Nanobody substitutions against a Selenomonas DUF2922 protein

The target is a DUF2922 domain-containing protein from Selenomonas.

Target sequence: MKTTLKMILTLENGKTTTLSLAEPREDLTNAEVTEALDEIISKKAISAGGSPAAAIKRIYVQDVDDKALA

Starting nanobody, numbered sequentially along the chain: EVQLVESGGGLVQPGGSLRLSCAASGRTFSHYDMAWYRQAPGKGRELVAGITHSGSTEYADSVKGRFTISRDNAKNTLYLQMNSLRPEDTAVYYCAARNFLLPPIGGFAESYFDYWGQGTLVTVSS

In silico complex, binder last:
Amino acid sequence: MKTTLKMILTLENGKTTTLSLAEPREDLTNAEVTEALDEIISKKAISAGGSPAAAIKRIYVQDVDDKALA
Amino acid sequence: EVQLVESGGGLVQPGGSLRLSCAASGRTFSHYDMAWYRQAPGKGRELVAGITHSGSTEYADSVKGRFTISRDNAKNTLYLQMNSLRPEDTAVYYCAARNFLLPPIGGFAESYFDYWGQGTLVTVSS
């Protein structure tokens, strides 16, 4: 099973960008992720296409399991 | 903002040991990938050891087997246990932190770190 934390951010221009963290800590909470992202947003530390990230749109964990065809 | 303050440096004989501490304040310590860097007189700053928010570690080849990086998130403290010290380990040692969600994820290059302490001097001499 492959686990990835996905974070969709709204840019100042209204478009979105997605950050990913592979193999996140199992006990990672929404509050922890939100606080870390708030720092990034407040410092304008991430931009896409010249537009800084401005807001958190969605945070979720994606689990992917491969299964063999029976 | 996070503030970092190193301590534990001093004068030690070759073969001796020291334990460095880095106290973090301001923001939640568990949100940071952390590293120890060092700078010897007349040289550039080099990575000694790094530890991610999840506890994965990386070491410079010159210190593997002698130094151990660790973190205590409850105490907001980063540690470097330095054993079998050599004269070439003489340097100012710096604590550094980066937000664990900033790309590139899990990297320890010097330019990735936004927060730095003032440094603590370690002198290894007979």
């Amino acid at each position: 099973m492959k686990t990835t934390l996905k974070m969709i951010l709204t840019l100042e221009n209204g478009k979105t960008t997605t950050l990913s963290l592979a193999e996140p800590r199992e006990d990672l909470t929404n509050a922890e992720v939100t606080e870390a992202l708030d720092e990034i947003i407040s410092k304008k530390a991430i931009s896409a296409g010249g537009s800084p990230a401005a807001a958190i749109k969605r945070i979720y964990v994606q689990d992917v399991d491969d299964k063999a065809l029976a | 903002e996070v503030q970092l303050v190193e301590s534990g440096g001093g004068l030690v004989q070759p073969g001796g040991s020291l334990r460095l501490s880095c106290a973090a304040s301001g923001r939640t310590f568990s949100h940071y990938d952390m590293a120890w860097y060092r700078q010897a007189p007349g040289k550039g700053r080099e990575l000694v050891a790094g530890i991610t928010h999840s506890g994965s570690t990386e070491y410079a080849d010159s210190v593997k087997g002698r130094f151990t990086i660790s973190r205590d998130n409850a105490k907001n403290t980063l540690y470097l246990q330095m054993n079998s010290l050599r004269p070439e380990d003489t340097a100012v040692y710096y604590c550094a932190a980066r937000n664990f969600l900033l790309p590139p994820i899990g990297g320890f290059a010097e330019s990735y770190f936004d927060y730095w302490g003032q440094g603590t001097l370690v002198t290894v001499s007979s």

All structures and binding effects here come from a computer model, not from measurement.

1. The starting nanobody is the first baseline, the best design so far. What does S30R do in its CDR1 loop, where serine only grazes target E32? Result: predicted binding is about the same, and the baseline stays. R30 forms a salt bridge with target E32, but the cost of drawing both charges out of water may cancel the gain.

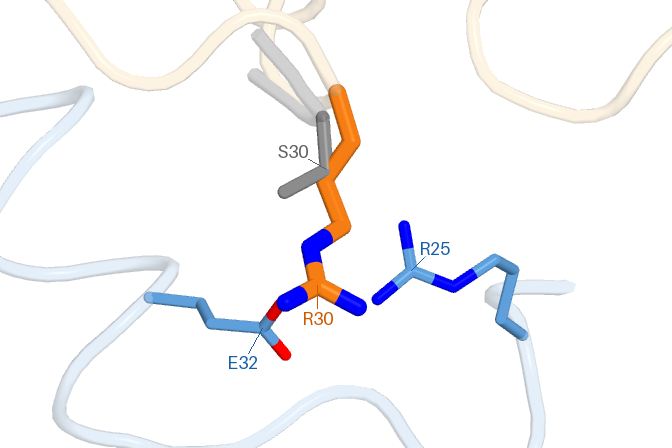
S30R near target R25 and E32, with the old side chain gray, the new one orange and target residues blue. These views use one predicted model apiece and draw its polar contacts as dashes; the discussion ignores those that don't recur across predictions.

2. In CDR3, F100 rests against target L21, L28 and A36, while A109 has no lasting contact. What follows from F100Y with A109T? Result: computed binding goes down, and neither is kept. The model gives no reliable pose. Tyrosine's hydroxyl may suit this nonpolar patch poorly, though the two substitutions cannot be separated.

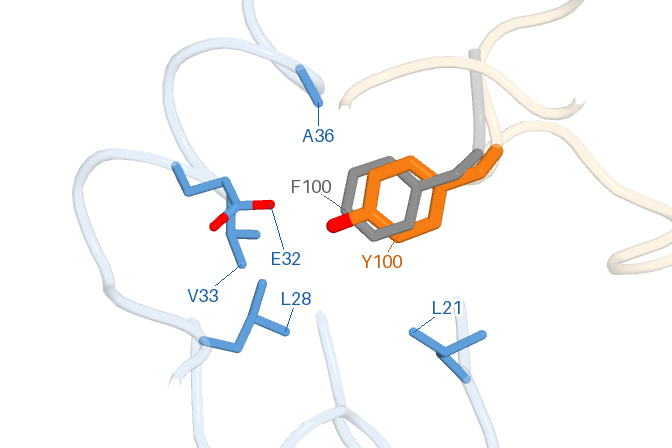
F100Y with target L21, L28 and A36.

3. CDR3 residue L101 sits among target M7, L21, A36 and L37. How does L101Y fare? Result: it is predicted to bind far worse and is dropped. The binder cannot be placed with confidence; plausibly, a large ring with a polar tip does not fit between the target's helix and strands.

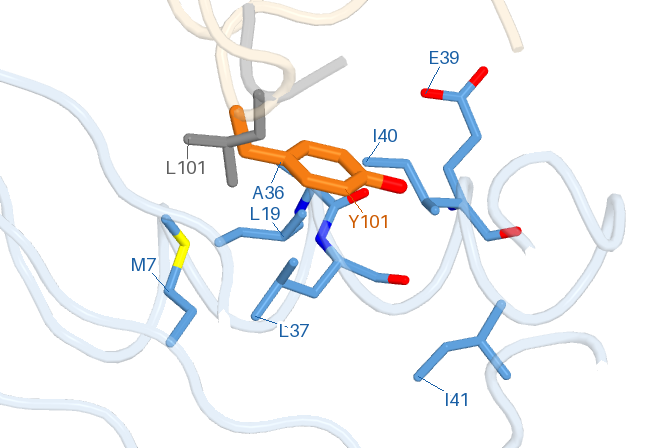
L101Y laid onto the earlier design's pose, near target M7, A36 and L37.

4. What about T28N in CDR1, where threonine just brushes target E35? Result: computed binding is essentially unchanged, so T28 stays. N28 makes no persistent contact, suggesting that neither side chain contributes much here.

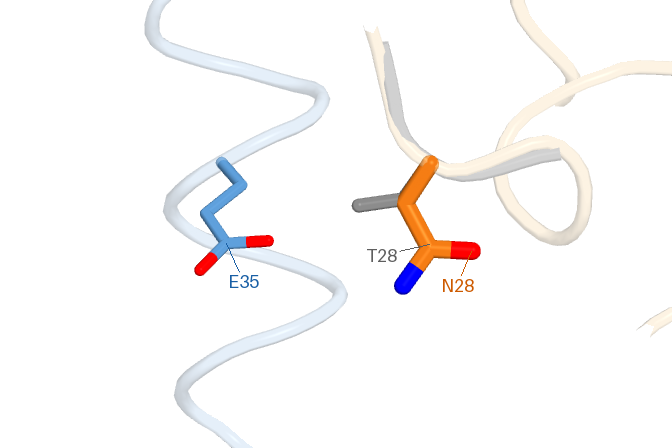
T28N beside target E35.

5. How does L101V affect the binder's contact with target M7, L21, A36 and L37? Result: predicted binding is weaker, and leucine remains. No dependable pose emerges. Valine is also nonpolar, but is probably too short to fill the same space.

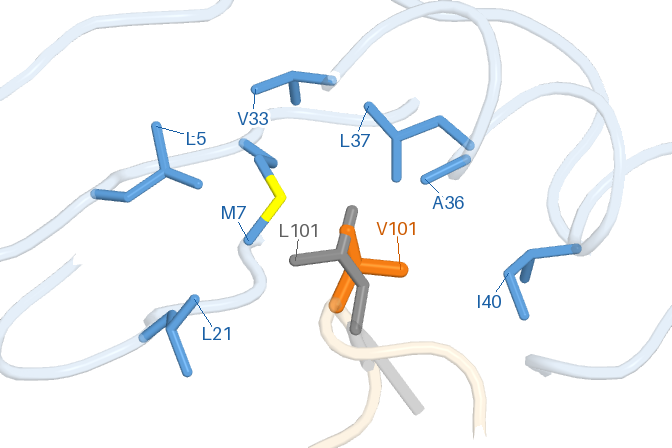
L101V among target M7, L21, A36 and L37.

6. Y32 in CDR1 lies against target E39 and hydrogen-bonds to it. What does Y32K change? Result: the substitution is computed to be roughly neutral and is not adopted. K32 forms a salt bridge with target E39 while binder R27 loses its own, so one charge pair may simply replace another.

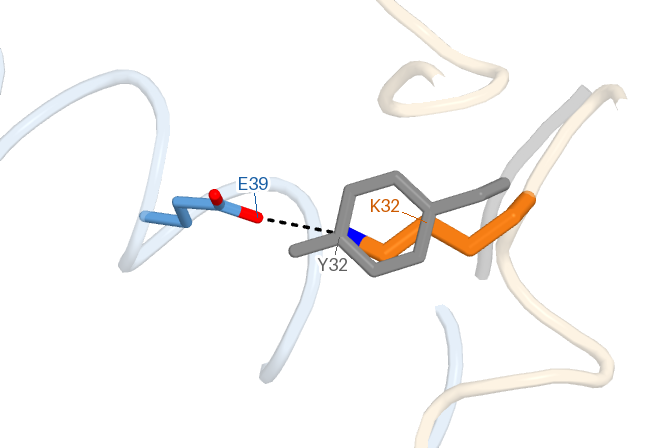
Y32K beside target E39.

7. I105 in CDR3 touches L21 on a target strand. What happens with I105Y? Result: predicted binding is much stronger, and this becomes the baseline. Y105 covers target S20 as well as L21, and binder L101, L102 and P103 gain contacts with target V33, A45 and L19, respectively. A longer side chain may help the whole loop settle against the target.

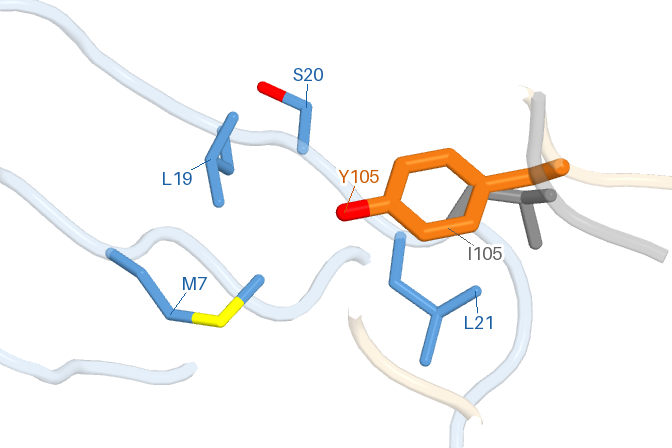
I105Y with target L19, S20 and L21.

8. Binder L101 now meets target M7, V33, A36 and L37. What is the effect of L101A? Result: computed binding falls sharply, and the baseline holds. There is no trustworthy pose to inspect, but a lone methyl group would likely leave this hydrophobic space unfilled.

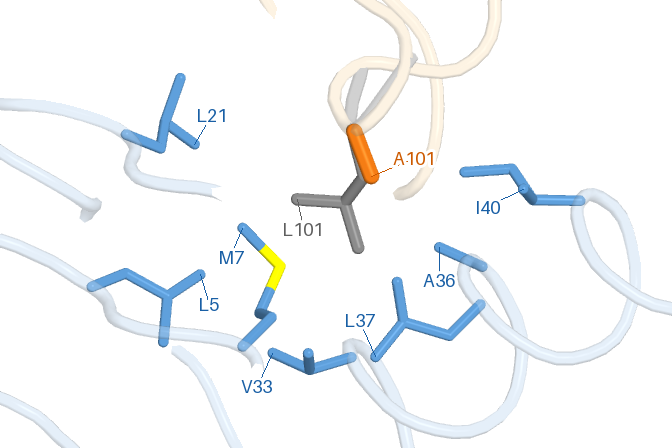
L101A among target M7, V33, A36 and L37.

9. N99 in CDR3 hydrogen-bonds to target E39 and the A36 backbone, and touches target I40; binder Y32 also bonds to E39. How does N99H fare together with Y32K? Result: the pair is strongly disfavored by the calculation and discarded. The pose is uncertain. Since Y32K alone is neutral on an earlier baseline, suspicion falls on histidine, whose ring may not reproduce asparagine's hydrogen bonds.

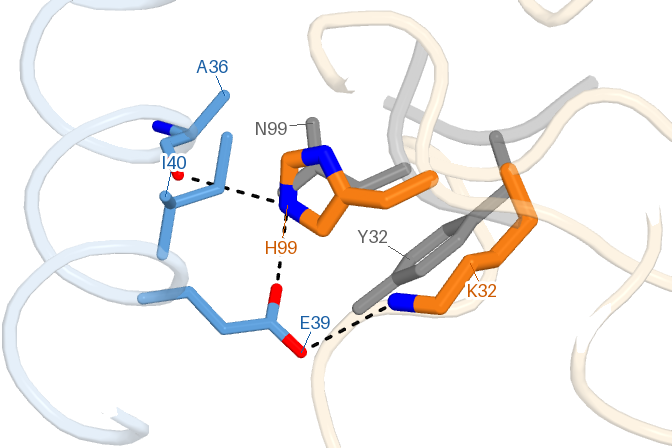
N99H and Y32K with target A36, E39 and I40.

10. H31 in CDR1 lies along the target helix at E32, E35 and A36. What does H31T do? Result: computed binding goes up, giving a new baseline. T31 touches only target E32, but hydrogen bonds appear from the binder's T28 backbone to target E35, from S30 to target E32, and from H53 to the target R25 backbone. Contacts with target L19 and S20 are lost. The smaller residue may let its neighbors approach more closely.

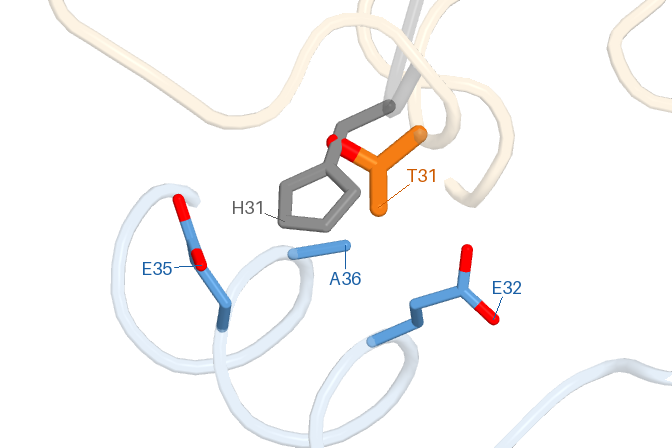
H31T with target E32, E35 and A36.

11. Leucine and isoleucine are isomers. How does L101I fare in the binder, where leucine contacts target M7, V33, A36 and L37? Result: it is predicted to bind far worse, so leucine stays. I101 trades target V33 for I40, and binder L102 loses target A45. These modest shifts hardly explain so large a drop; branching nearer the backbone may strain the fit.

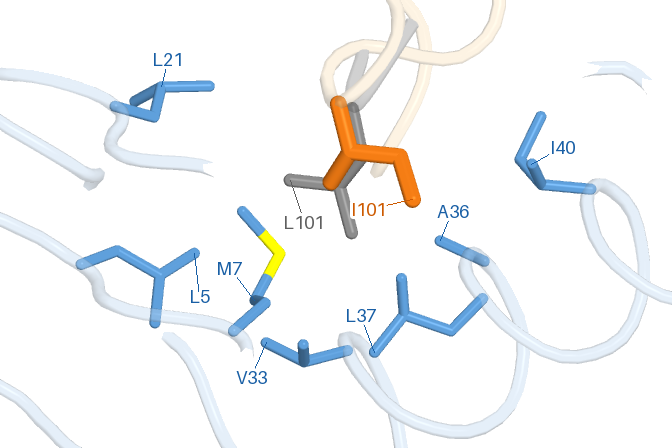
L101I among target M7, V33, L37 and I40.

12. Binder T31 touches target E32, and H53 in CDR2 hydrogen-bonds to the target R25 backbone. What comes of T31I with H53Y? Result: the pair is computed to be favorable, and both enter the baseline. I31 spans target E32, E35 and A36. Y53 keeps the backbone bond and nestles against target L21, R25 and L28. Added nonpolar contact probably helps, though neither substitution can be credited alone.

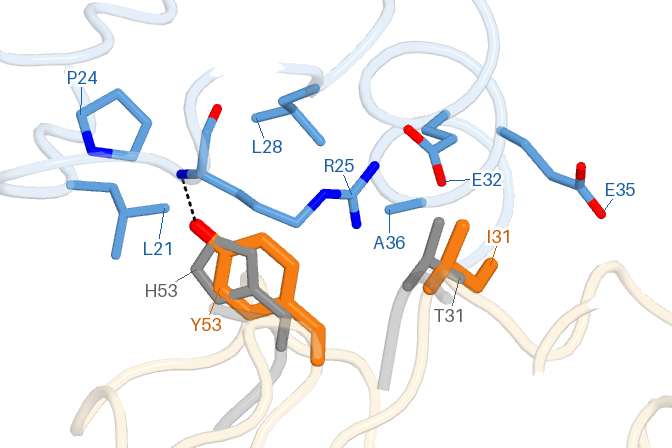
H53Y and T31I with target L21, R25, L28, E32, E35 and A36.

13. What if L101M puts a flexible side chain where the binder's leucine meets target M7, V33, A36 and L37? Result: predicted binding is weaker, and the baseline is retained. M101 holds only target M7 and A36, suggesting that an unbranched chain fills this site less fully than leucine's forked tip.

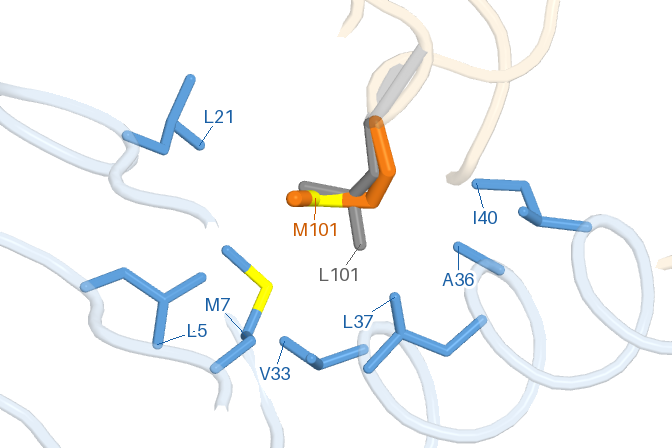
L101M among target M7, V33, A36 and L37.

14. In CDR1, S30 hydrogen-bonds to target E32, and I31 lies on target E32, E35 and A36. How do S30R and I31F fare together? Result: they are computed to be unfavorable and are set aside. R30 forms a salt bridge with target E32, but F31 loses that residue, and binder T28 loses its backbone bond to target E35. Given the neutral S30R trial earlier, the bulky ring is the likelier cause.

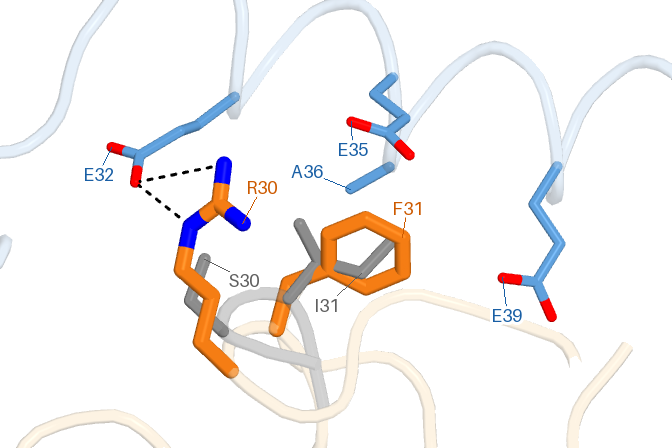
I31F and S30R with target E32, E35 and A36.

15. L102 in CDR3 leans on target I40, A45 and I46. What does L102W bring? Result: computed binding goes down, and L102 is kept. W102 touches the same residues, and binder D114 gains a salt bridge with target K43. However, binder L101, P103 and Y105 lose target V33, I46 and L21, respectively, as if the large ring displaces the loop.

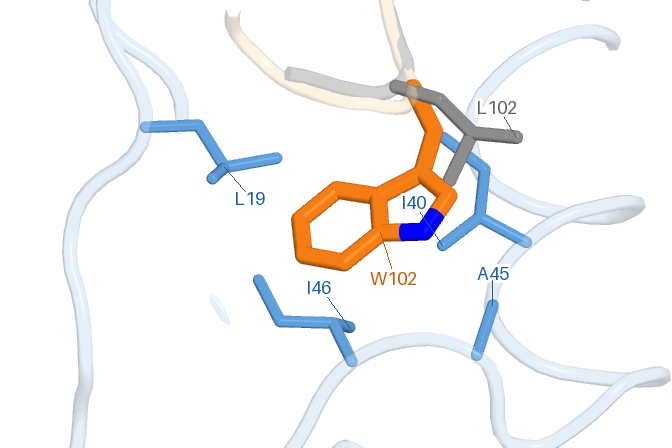
L102W with target I40, A45 and I46.

16. R27 in CDR1 forms a salt bridge with target E39, while binder N99 hydrogen-bonds to target E39 and the A36 backbone. What happens with R27Q plus N99D? Result: predicted binding is far weaker, and neither is carried forward. The model settles on no convincing pose. Removing a positive charge and adding a negative one near E39 probably creates repulsion, but each substitution's share is unknown.

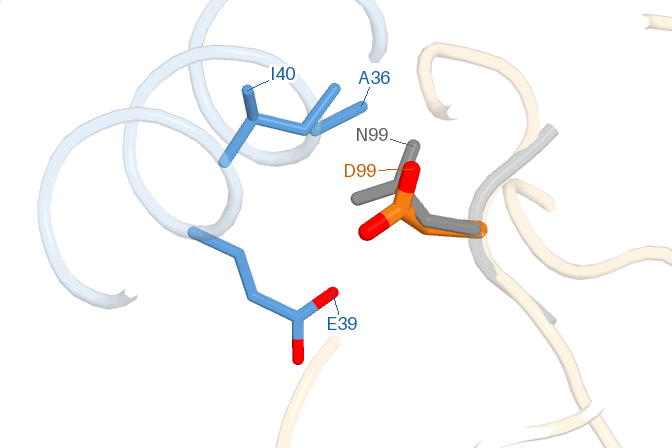
N99D laid onto the earlier design's pose, near target A36, E39 and I40.

17. Binder F100 contacts target L21, L28 and A36. How does F100V compare? Result: the calculation strongly disfavors it, so F100 remains. V100 scarcely reaches target L21, and binder Y53 loses its contact there. Valine appears too small to bridge the patch that the ring covers.

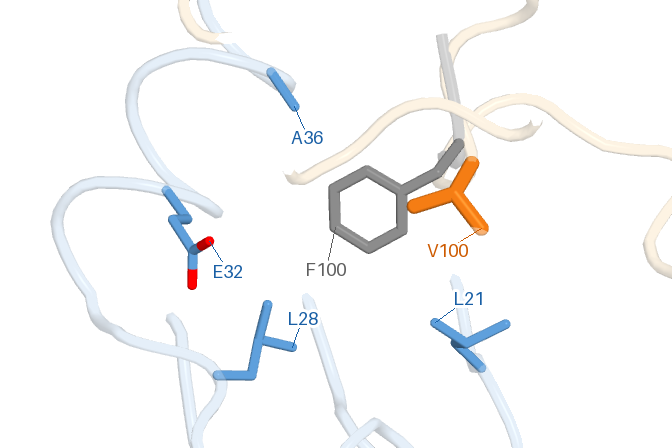
F100V with target L21, L28 and A36.

18. Binder Y105 now rests on target L21 alone. What does Y105M do? Result: predicted binding is about level, and the baseline keeps tyrosine. M105 touches target S20 and L21, which suggests that reach matters more here than an aromatic ring.

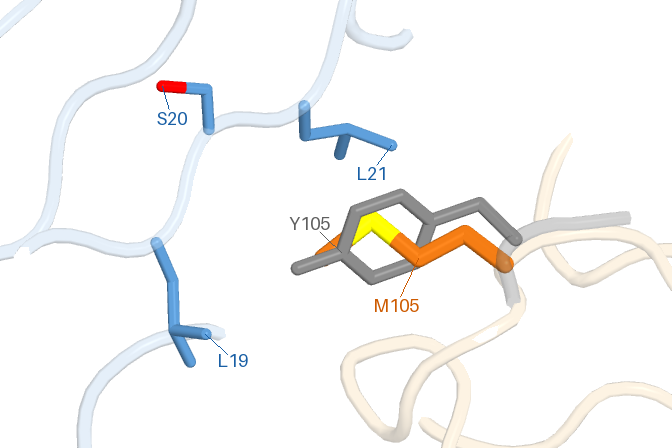
Y105M with target L19, S20 and L21.

The best design overall comes from trial 12. It carries H31I, H53Y and I105Y relative to the start, is predicted to bind far better, and has a confidently modelled interface.

Final sequence: EVQLVESGGGLVQPGGSLRLSCAASGRTFSIYDMAWYRQAPGKGRELVAGITYSGSTEYADSVKGRFTISRDNAKNTLYLQMNSLRPEDTAVYYCAARNFLLPPYGGFAESYFDYWGQGTLVTVSS

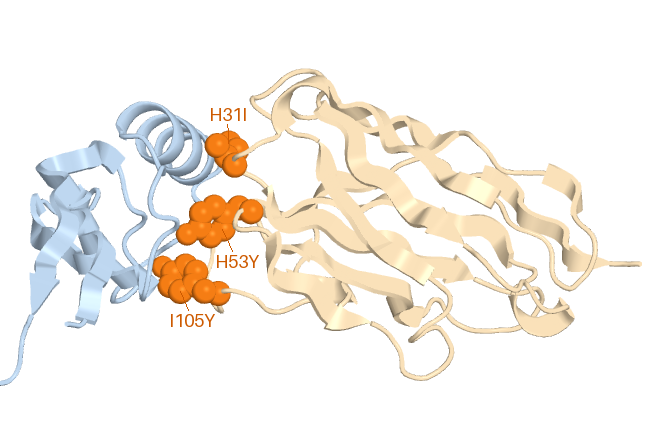
The final complex, with the target pale blue, the binder pale orange and side chains that differ from the start as orange spheres.

The predictions favor a binder whose CDR3 lays closely fitting hydrophobic side chains against the target's helix and strands. Binder position 101 calls for leucine, which outperforms alanine, valine, isoleucine, methionine and tyrosine. Beside it, phenylalanine is preferred at 100, leucine at 102, and a long side chain such as tyrosine or methionine at 105. In the other loops, a compact branched residue suits 31, with isoleucine there and tyrosine at 53 the best combination tried.

Around this core, the favored design meets target E39 with hydrogen-bond donors and positive charge, supplied by binder R27, Y32, N99 and Y115. New salt bridges at binder positions 30 or 32 bring no computed gain. The predictions argue against shrinking F100, reshaping L101 or enlarging L102 to tryptophan. Less certainly, because these substitutions come in pairs, they also argue against phenylalanine at 31, tyrosine at 100, and histidine or aspartate at 99.